Student: I'm looking at an 87-residue minibinder against a YkgJ family cysteine cluster protein from Spirochaetota.

Target: MDKQFWKSGLNFSCTRCSACCRFDPGFVFLSEHDLSRLLEWATMPKDEFIKVYCRWVPKDDGFEYLSLKEKPNYDCILWDDGCKAYTARPRQCSDFPFWNSILSSKDMWDINARYCPGMGKGEFYSAEKIEKILTRRKAEPCIKRRVD

Starting design: MEVMLNITAKMYQNPGSDKMLKKTYKEGVKQTKSVIKDSDDQDEKSNARIFLKFLKKVYKELKKEKNVTRREFILYRLLKLLDFFLN

Computed backbone of the complex, before any changes:
């Protein structure tokens, strides 16, 4: 039996409401691909970008993981009346809402759709397209470093 | 894995109910501690320890917040953490 509620596809288009960038966005974990795109956008050295815009987040597995910072008001550090790096968004941001956690059940999808006005509307995403998004993200592991 | 997803979904079901959030939190803490203690999978145990830490932090923030929409943004931290675990 097929357990995927999204086998017939889902609809989504970003309305740029900024809900995912603001009001405690939490972690925005970066792959090497994500970082490379952000460096190209920012036109600055890697070490400087990491120092200014990123933080290392420990996972209690002997590693810590690279994430974007938050402003003191808990907005994403790249948000300033919109995402400044919208064209270079990390996969976590550009692939939203097509995350394994959100796609784990229809209940989880419906919960997120209450707060993201673009969910259930706009462009059609086939199951095949959604699987390509998930597969691509899995092929781009998050940057990590050993704690000691 | 399925335990942590289930706890997160339940908290989202009634974000305006202090009673239901407290009930879900207490059950969630107990279930997550059982995963930490009993699981044979070291990655699952590590994920569960991190999840427990964030579940406690999130619940402290939820108790202070009256606005339902803001509570849902606070809960979003758990979703992002679960997505990280699944990738």
């Amino acid at each position: 039996m097929d357990k995927q509620f999204w086998k017939s596809g889902l609809n989504f288009s970003c309305t740029r409401c900024s809900a995912c960038c603001r009001f405690d966005p939490g972690f925005v974990f970066l792959s090497e691909h994500d970082l490379s795109r952000l460096l190209e956008w920012a036109t600055m050295p890697k070490d400087e970008f990491i120092k200014v815009y990123c933080r290392w987040v420990p996972k209690d597995d002997g590693f810590e993981y690279l994430s974007l910072k938050e402003k003191p008001n808990y907005d994403c550090i790249l948000w300033d009346d919109g995402c400044k790096a919208y064209t270079a968004r990390p996969r976590q941001c550009s692939d939203f809402p097509f995350w394994n956690s959100i796609l784990s059940s229809k209940d989880m999808w419906d919960i997120n759709a209450r707060y993201c006005p673009g969910m259930g509307k706009g462009e059609f995403y086939s199951a095949e397209k959604i699987e390509k998004i998930l597969t691509r993200r899995k092929a781009e592991p998050c940057i990590k470093r050993r704690v000691d | 894995m399925e335990v942590m997803l289930n706890i997160t979904a339940k908290m989202y079901q009634n974000p305006g109910s202090d009673k239901m959030l407290k009930k879900t939190y207490k059950e969630g803490v107990k279930q997550t501690k059982s995963v930490i203690k009993d699981s044979d999978d070291q990655d699952e145990k590590s994920n569960a320890r991190i999840f427990l830490k964030f579940l406690k932090k999130v619940y402290k923030e939820l108790k202070k917040e009256k606005n339902v929409t803001r509570r849902e943004f606070i809960l979003y931290r758990l979703l992002k953490l679960l997505d990280f675990f699944l990738n």

How does it sit?

Tutor: All structures and outcomes here are computed, not measured. The binder's fourth helix supplies most of the interface: Tyr76, Lys80 and Asp83 lie around the target's Phe96 and Trp99. Helix 1 rests by target Met108 and Ile111, and helix 3 meets the target loop bearing Lys59 and Asp60.

Student: What do the binder mutations Ile74Leu and Tyr76Glu do in round one?

Tutor: Ile74 grazes target Asp24, while Tyr76 rests against Phe96. The pair comes out level in the prediction. Leu74 settles against Asp24 and Glu76 meets target Tyr115, perhaps offsetting the lost ring.

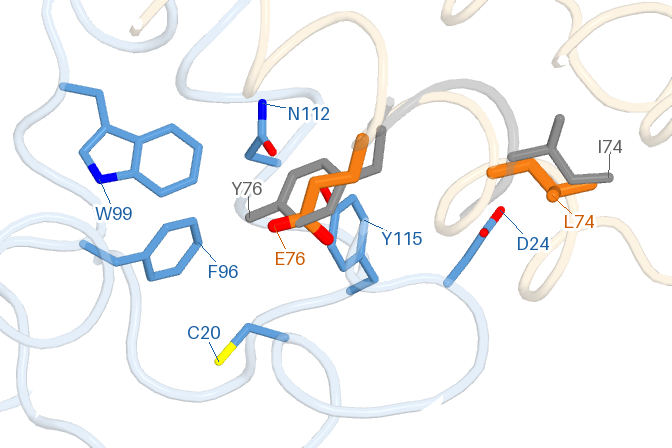
Tyr76Glu and Ile74Leu near target Asp24, Phe96 and Tyr115, with old side chains gray, new ones orange and target residues blue. These views use one predicted model apiece and draw its polar contacts as dashes; the text goes by what most predictions agree on, which may be fewer bonds.

Student: And Leu5Ile with Tyr12Phe?

Tutor: Leu5 touches target Ser101 and Ser104; Tyr12 touches Ile111 and makes a backbone hydrogen bond with Arg114. The prediction hardly moves. Ile5 makes only glancing contact, but Phe12 keeps both partners and adds target Tyr115, suggesting the hydroxyl is dispensable.

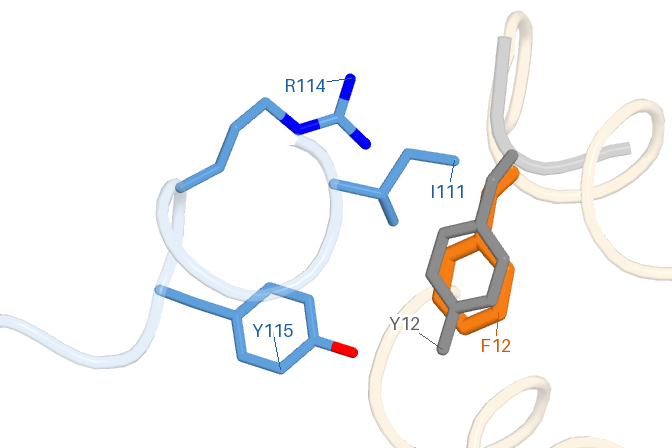
Tyr12Phe beside target Ile111, Arg114 and Tyr115.

Student: Round three pairs Asn47Asp with Lys80Tyr.

Tutor: Asn47 hydrogen-bonds to target Lys59, and Lys80 to the Pro25 backbone while lying against Trp99. This ties with the baseline. Asp47 forms a salt bridge with Lys59, and Tyr80 keeps the lysine's partners while adding target Cys20 and Phe27. The extra contacts bring no evident gain.

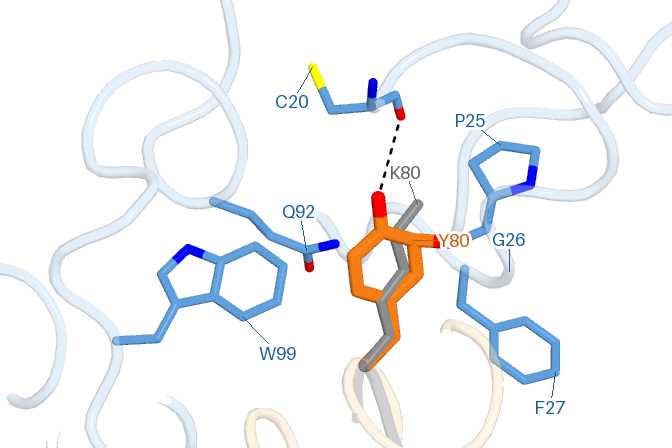
Lys80Tyr among target Cys20, Pro25, Phe27 and Trp99.

Student: What about Tyr12Phe with Asp83Val?

Tutor: Tyr12 sits on target Ile111; Asp83 touches Trp99 and forms a salt bridge with Arg137. Again the result is about even. Phe12 adds target Tyr115, while Val83 gives up the bridge but touches Gln92 and Trp99, so packing may compensate.

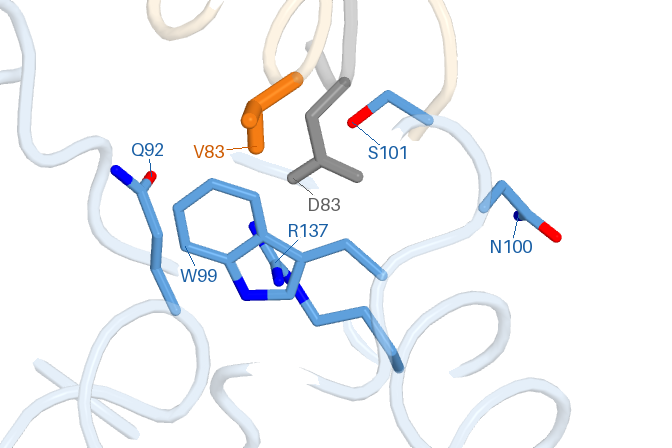
Asp83Val near target Gln92, Trp99 and Arg137.

Student: Arg77His alone?

Tutor: Arg77 pairs with the negative charge of target Asp24. The mutation comes out neither ahead nor behind. His77 hydrogen-bonds to the target's Pro25 backbone and lies along Gly26 and Phe27, apparently a fair exchange.

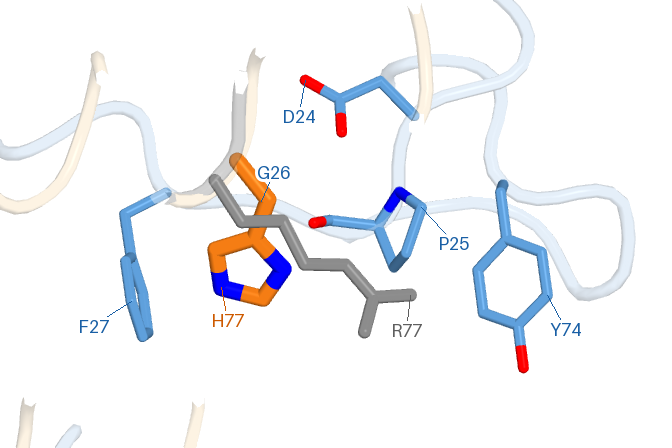
Arg77His beside target Asp24, Pro25, Gly26 and Phe27.

Student: Round six has Leu79Ser and Lys80Glu.

Tutor: Leu79 nestles against target Ser101 and Met108, and Lys80 against Pro25, Gly26 and Trp99. The prediction stays level, so the start remains the baseline. Ser79 and Glu80 make backbone hydrogen bonds with target Ser101 and Phe27, and binder Arg70 gains a salt bridge to target Asp24, possibly balancing the lost packing.

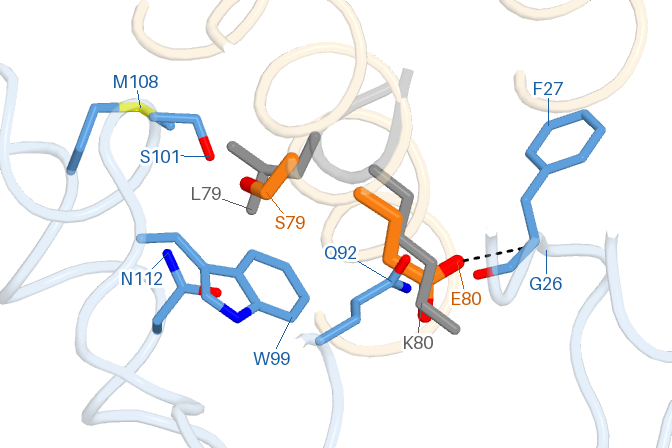
Lys80Glu and Leu79Ser near target Phe27, Trp99, Ser101 and Met108.

Student: How do Ala9Leu and Leu86Met fare?

Tutor: Ala9 touches target Met108, and Leu86 touches Asn100 and Ser101. Together the mutations come out far ahead in the prediction, and both enter the baseline. Leu9 spans target Asp107 and Met108, Met86 keeps the same partners, and binder Arg49 gains a salt bridge to target Asp60. Leucine plausibly fills space that alanine leaves empty, but neither mutation is tested alone.

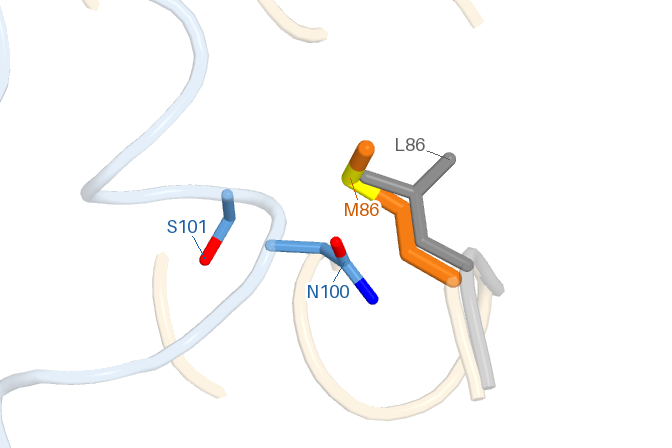
Leu86Met against target Asn100 and Ser101.

Student: From there, Ser46Phe and Met86Asn?

Tutor: Ser46 hydrogen-bonds to the target's Asp60 backbone, while Met86 covers Asn100 and Ser101. This variant falls behind. Phe46 reaches target Phe27, Val57 and Lys59, Asn86 retains only Ser101, and the binder shifts, pulling its Leu5 off both target serines. The bulky ring or the shorter, polar asparagine could be responsible.

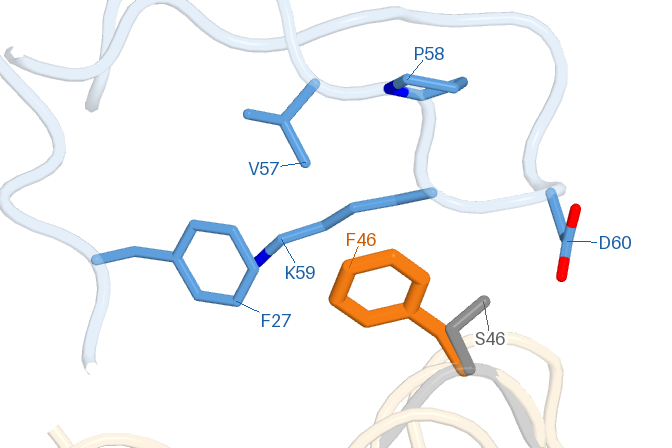
Ser46Phe near target Phe27, Val57, Lys59 and Asp60, with the old binder laid onto the new pose.

Student: Round nine tries Arg77Val and Asp83Gln.

Tutor: In this baseline Arg77 lies on target Pro25 and Gly26, and Asp83 still bridges to Arg137. The prediction puts the pair behind. Val77 only brushes that loop, while Gln83 trades the bridge for contacts including a hydrogen bond to target Asn112. The pose moves and binder Leu9 leaves target Met108, so local gains may cost fit elsewhere.

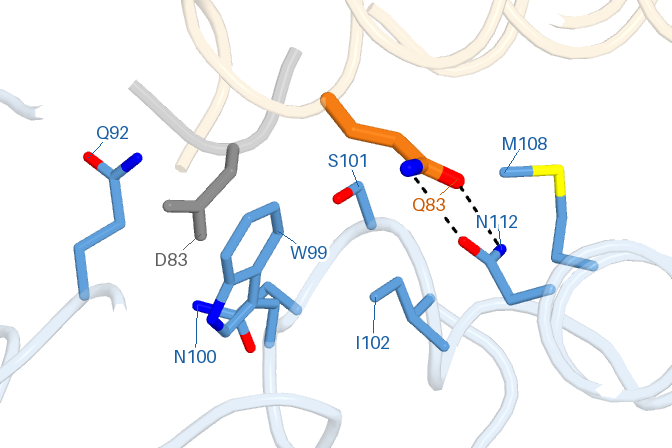
Asp83Gln among target Trp99, Ser101, Ile102, Met108 and Asn112.

Student: What happens with Arg49Lys and Asn87Asp?

Tutor: Arg49 pairs with target Asp60, and Asn87 leans on Arg137. The variant comes out far behind. Lys49 preserves the salt bridge, whereas Asp87 scarcely reaches target Arg137 and Lys138, despite their complementary charge. That casts suspicion on Asp87, though the contacts don't explain so large a drop.

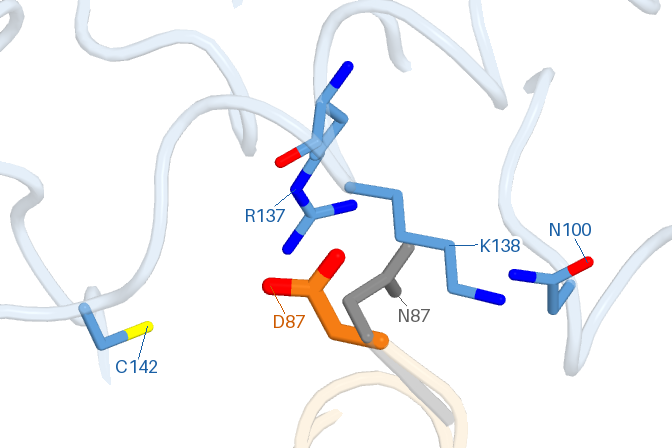
Asn87Asp near target Asn100, Arg137 and Lys138.

Student: And Leu5Asn with Asp83Ile?

Tutor: Leu5 lies against target Ser101 and Ser104, and Asp83 against Trp99 and Arg137. This lands far behind in the prediction, with a placement too uncertain to read contacts from. Losing a hydrophobic side chain and a salt bridge together may be too much, although valine at 83 is tolerated in round four.

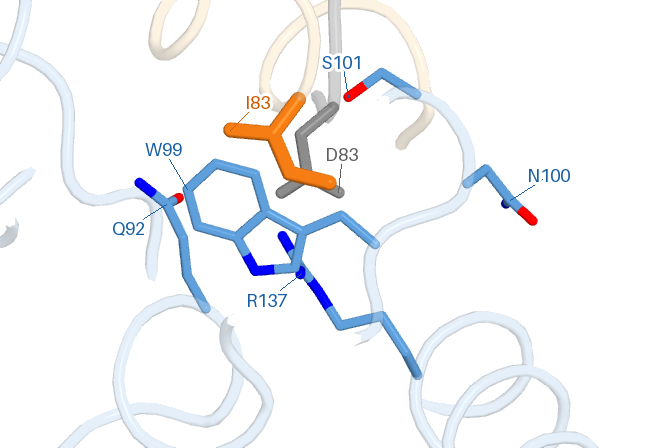
Asp83Ile with target Trp99, Asn100 and Arg137.

Student: Round twelve brings Tyr12Met and Thr69Arg.

Tutor: Tyr12 now contacts target Ile111, Arg114 and Tyr115; Thr69 has no consistent partner. The pair comes out ahead and is carried forward. Met12 fits against Ile111 and Tyr115, and both new residues make backbone hydrogen bonds with Tyr115. Arginine's reach or methionine's flexibility may help, but their shares can't be separated.

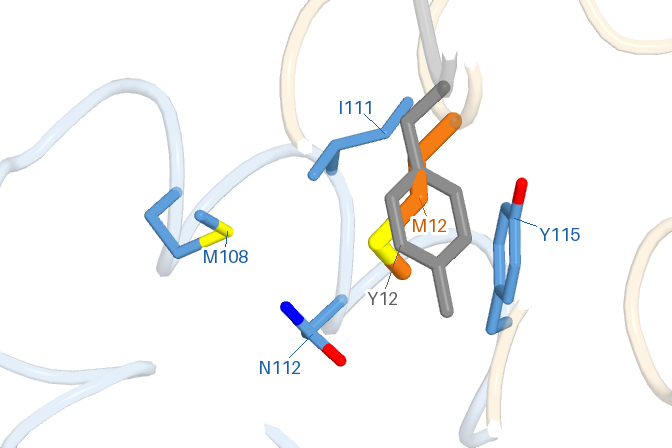
Tyr12Met beside target Ile111 and Tyr115.

Student: What does Tyr76Arg do?

Tutor: Tyr76 here touches target Ala19 and Tyr115. The result is a draw, so tyrosine stays. Arg76 hydrogen-bonds to the Ala19 backbone, but binder Met12 and Arg69 lose hold of Tyr115, which may cancel the benefit.

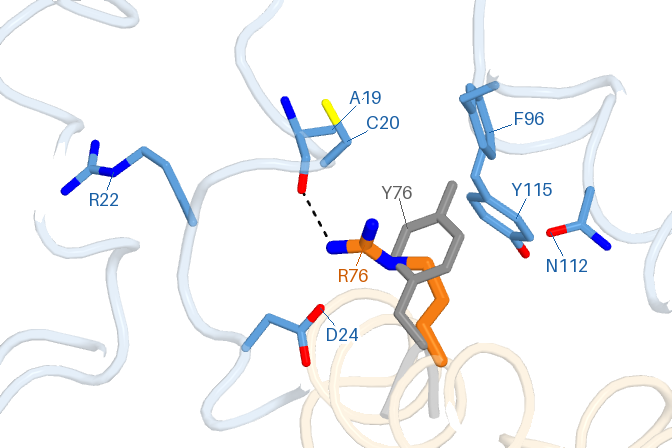
Tyr76Arg near target Ala19, Phe96 and Tyr115.

Student: And Glu72Phe?

Tutor: Glu72 touches only target Tyr115. The mutation comes out ahead in the prediction and joins the baseline. Phe72 spreads across target Ile111, Asn112 and Tyr115, while binder Tyr76 gains contact with target Trp99 and a hydrogen bond to Asn112. An aromatic ring probably suits this largely nonpolar patch better than a carboxylate, which prefers water.

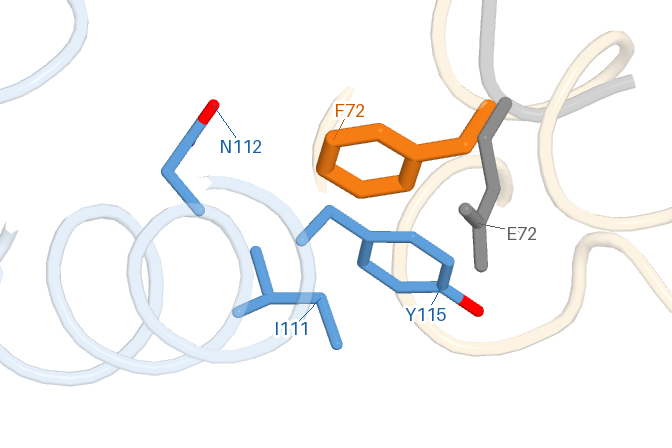
Glu72Phe against target Ile111, Asn112 and Tyr115.

Student: Round fifteen combines Leu5Ala and Phe84Ile.

Tutor: Leu5 meets the two target serines, and Phe84 sits among target Phe29, Lys59, Tyr65 and Cys142. This one comes out behind. Ala5 merely skims target Met108 and Ile84 keeps only Phe29, so both smaller side chains probably leave gaps.

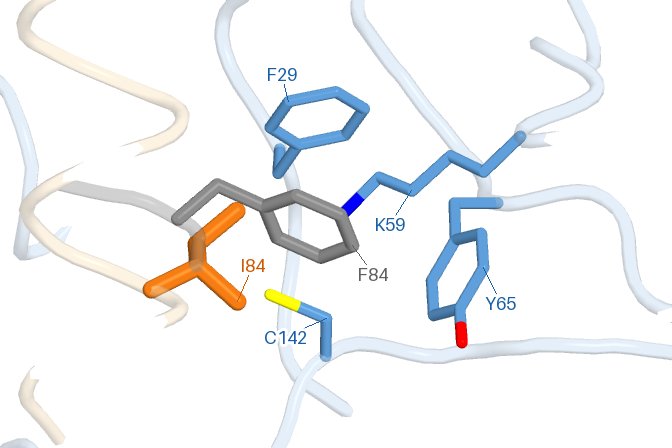
Phe84Ile among target Phe29, Lys59, Tyr65 and Cys142.

Student: What about Arg49Lys by itself?

Tutor: Arg49 bridges to target Asp60. The prediction is essentially unchanged, and arginine stays. Lys49 makes the same bridge, suggesting that either positive charge serves and that Asn87Asp drives the loss in round ten, albeit on a different baseline.

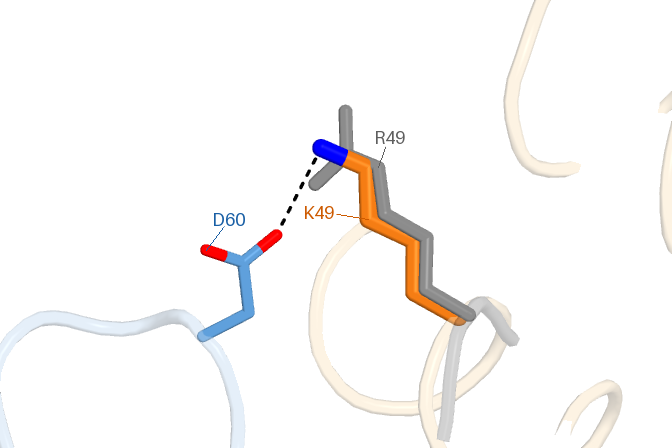
Arg49Lys beside target Asp60.

Student: Which design ranks highest overall?

Tutor: The one carrying Ala9Leu, Tyr12Met, Thr69Arg, Glu72Phe and Leu86Met. It comes out far ahead of the start, with a confidently predicted interface.

Its sequence: MEVMLNITLKMMQNPGSDKMLKKTYKEGVKQTKSVIKDSDDQDEKSNARIFLKFLKKVYKELKKEKNVRRRFFILYRLLKLLDFFMN

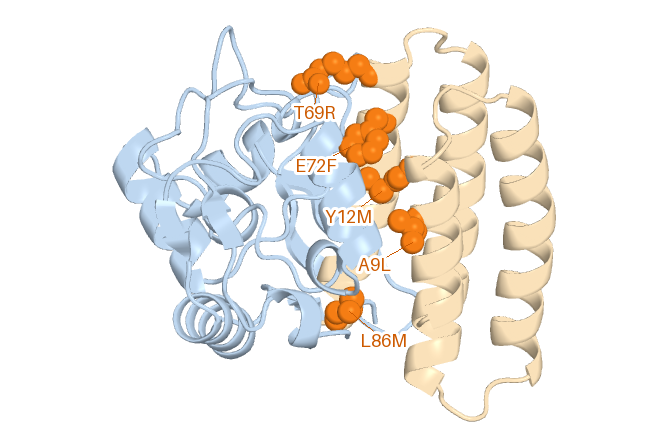
The whole final complex, with the target pale blue, the binder pale orange and side chains that differ from the start as orange spheres.

Student: So what does this target want from a binder?

Tutor: The predictions favor nonpolar coverage of the target surface from Met108 to Tyr115, most clearly by phenylalanine at binder position 72. Leu9 with Met86, and Met12 with Arg69, are supported as pairs. The predictions also favor keeping a sizeable hydrophobic residue at 5, an aromatic ring at 84, small polar Ser46, and neutral Asn87 beside target Arg137. Either arginine or lysine suits 49, and positions 76 and 80 tolerate quite different side chains despite their central location.

Avoid aspartate at 87. On evidence from paired mutations only, be wary of shrinking 5 or 84, making 5 or 86 polar, adding bulk at 46, and placing valine at 77 or glutamine or isoleucine at 83. New contacts seem to help most when the binder keeps its overall pose.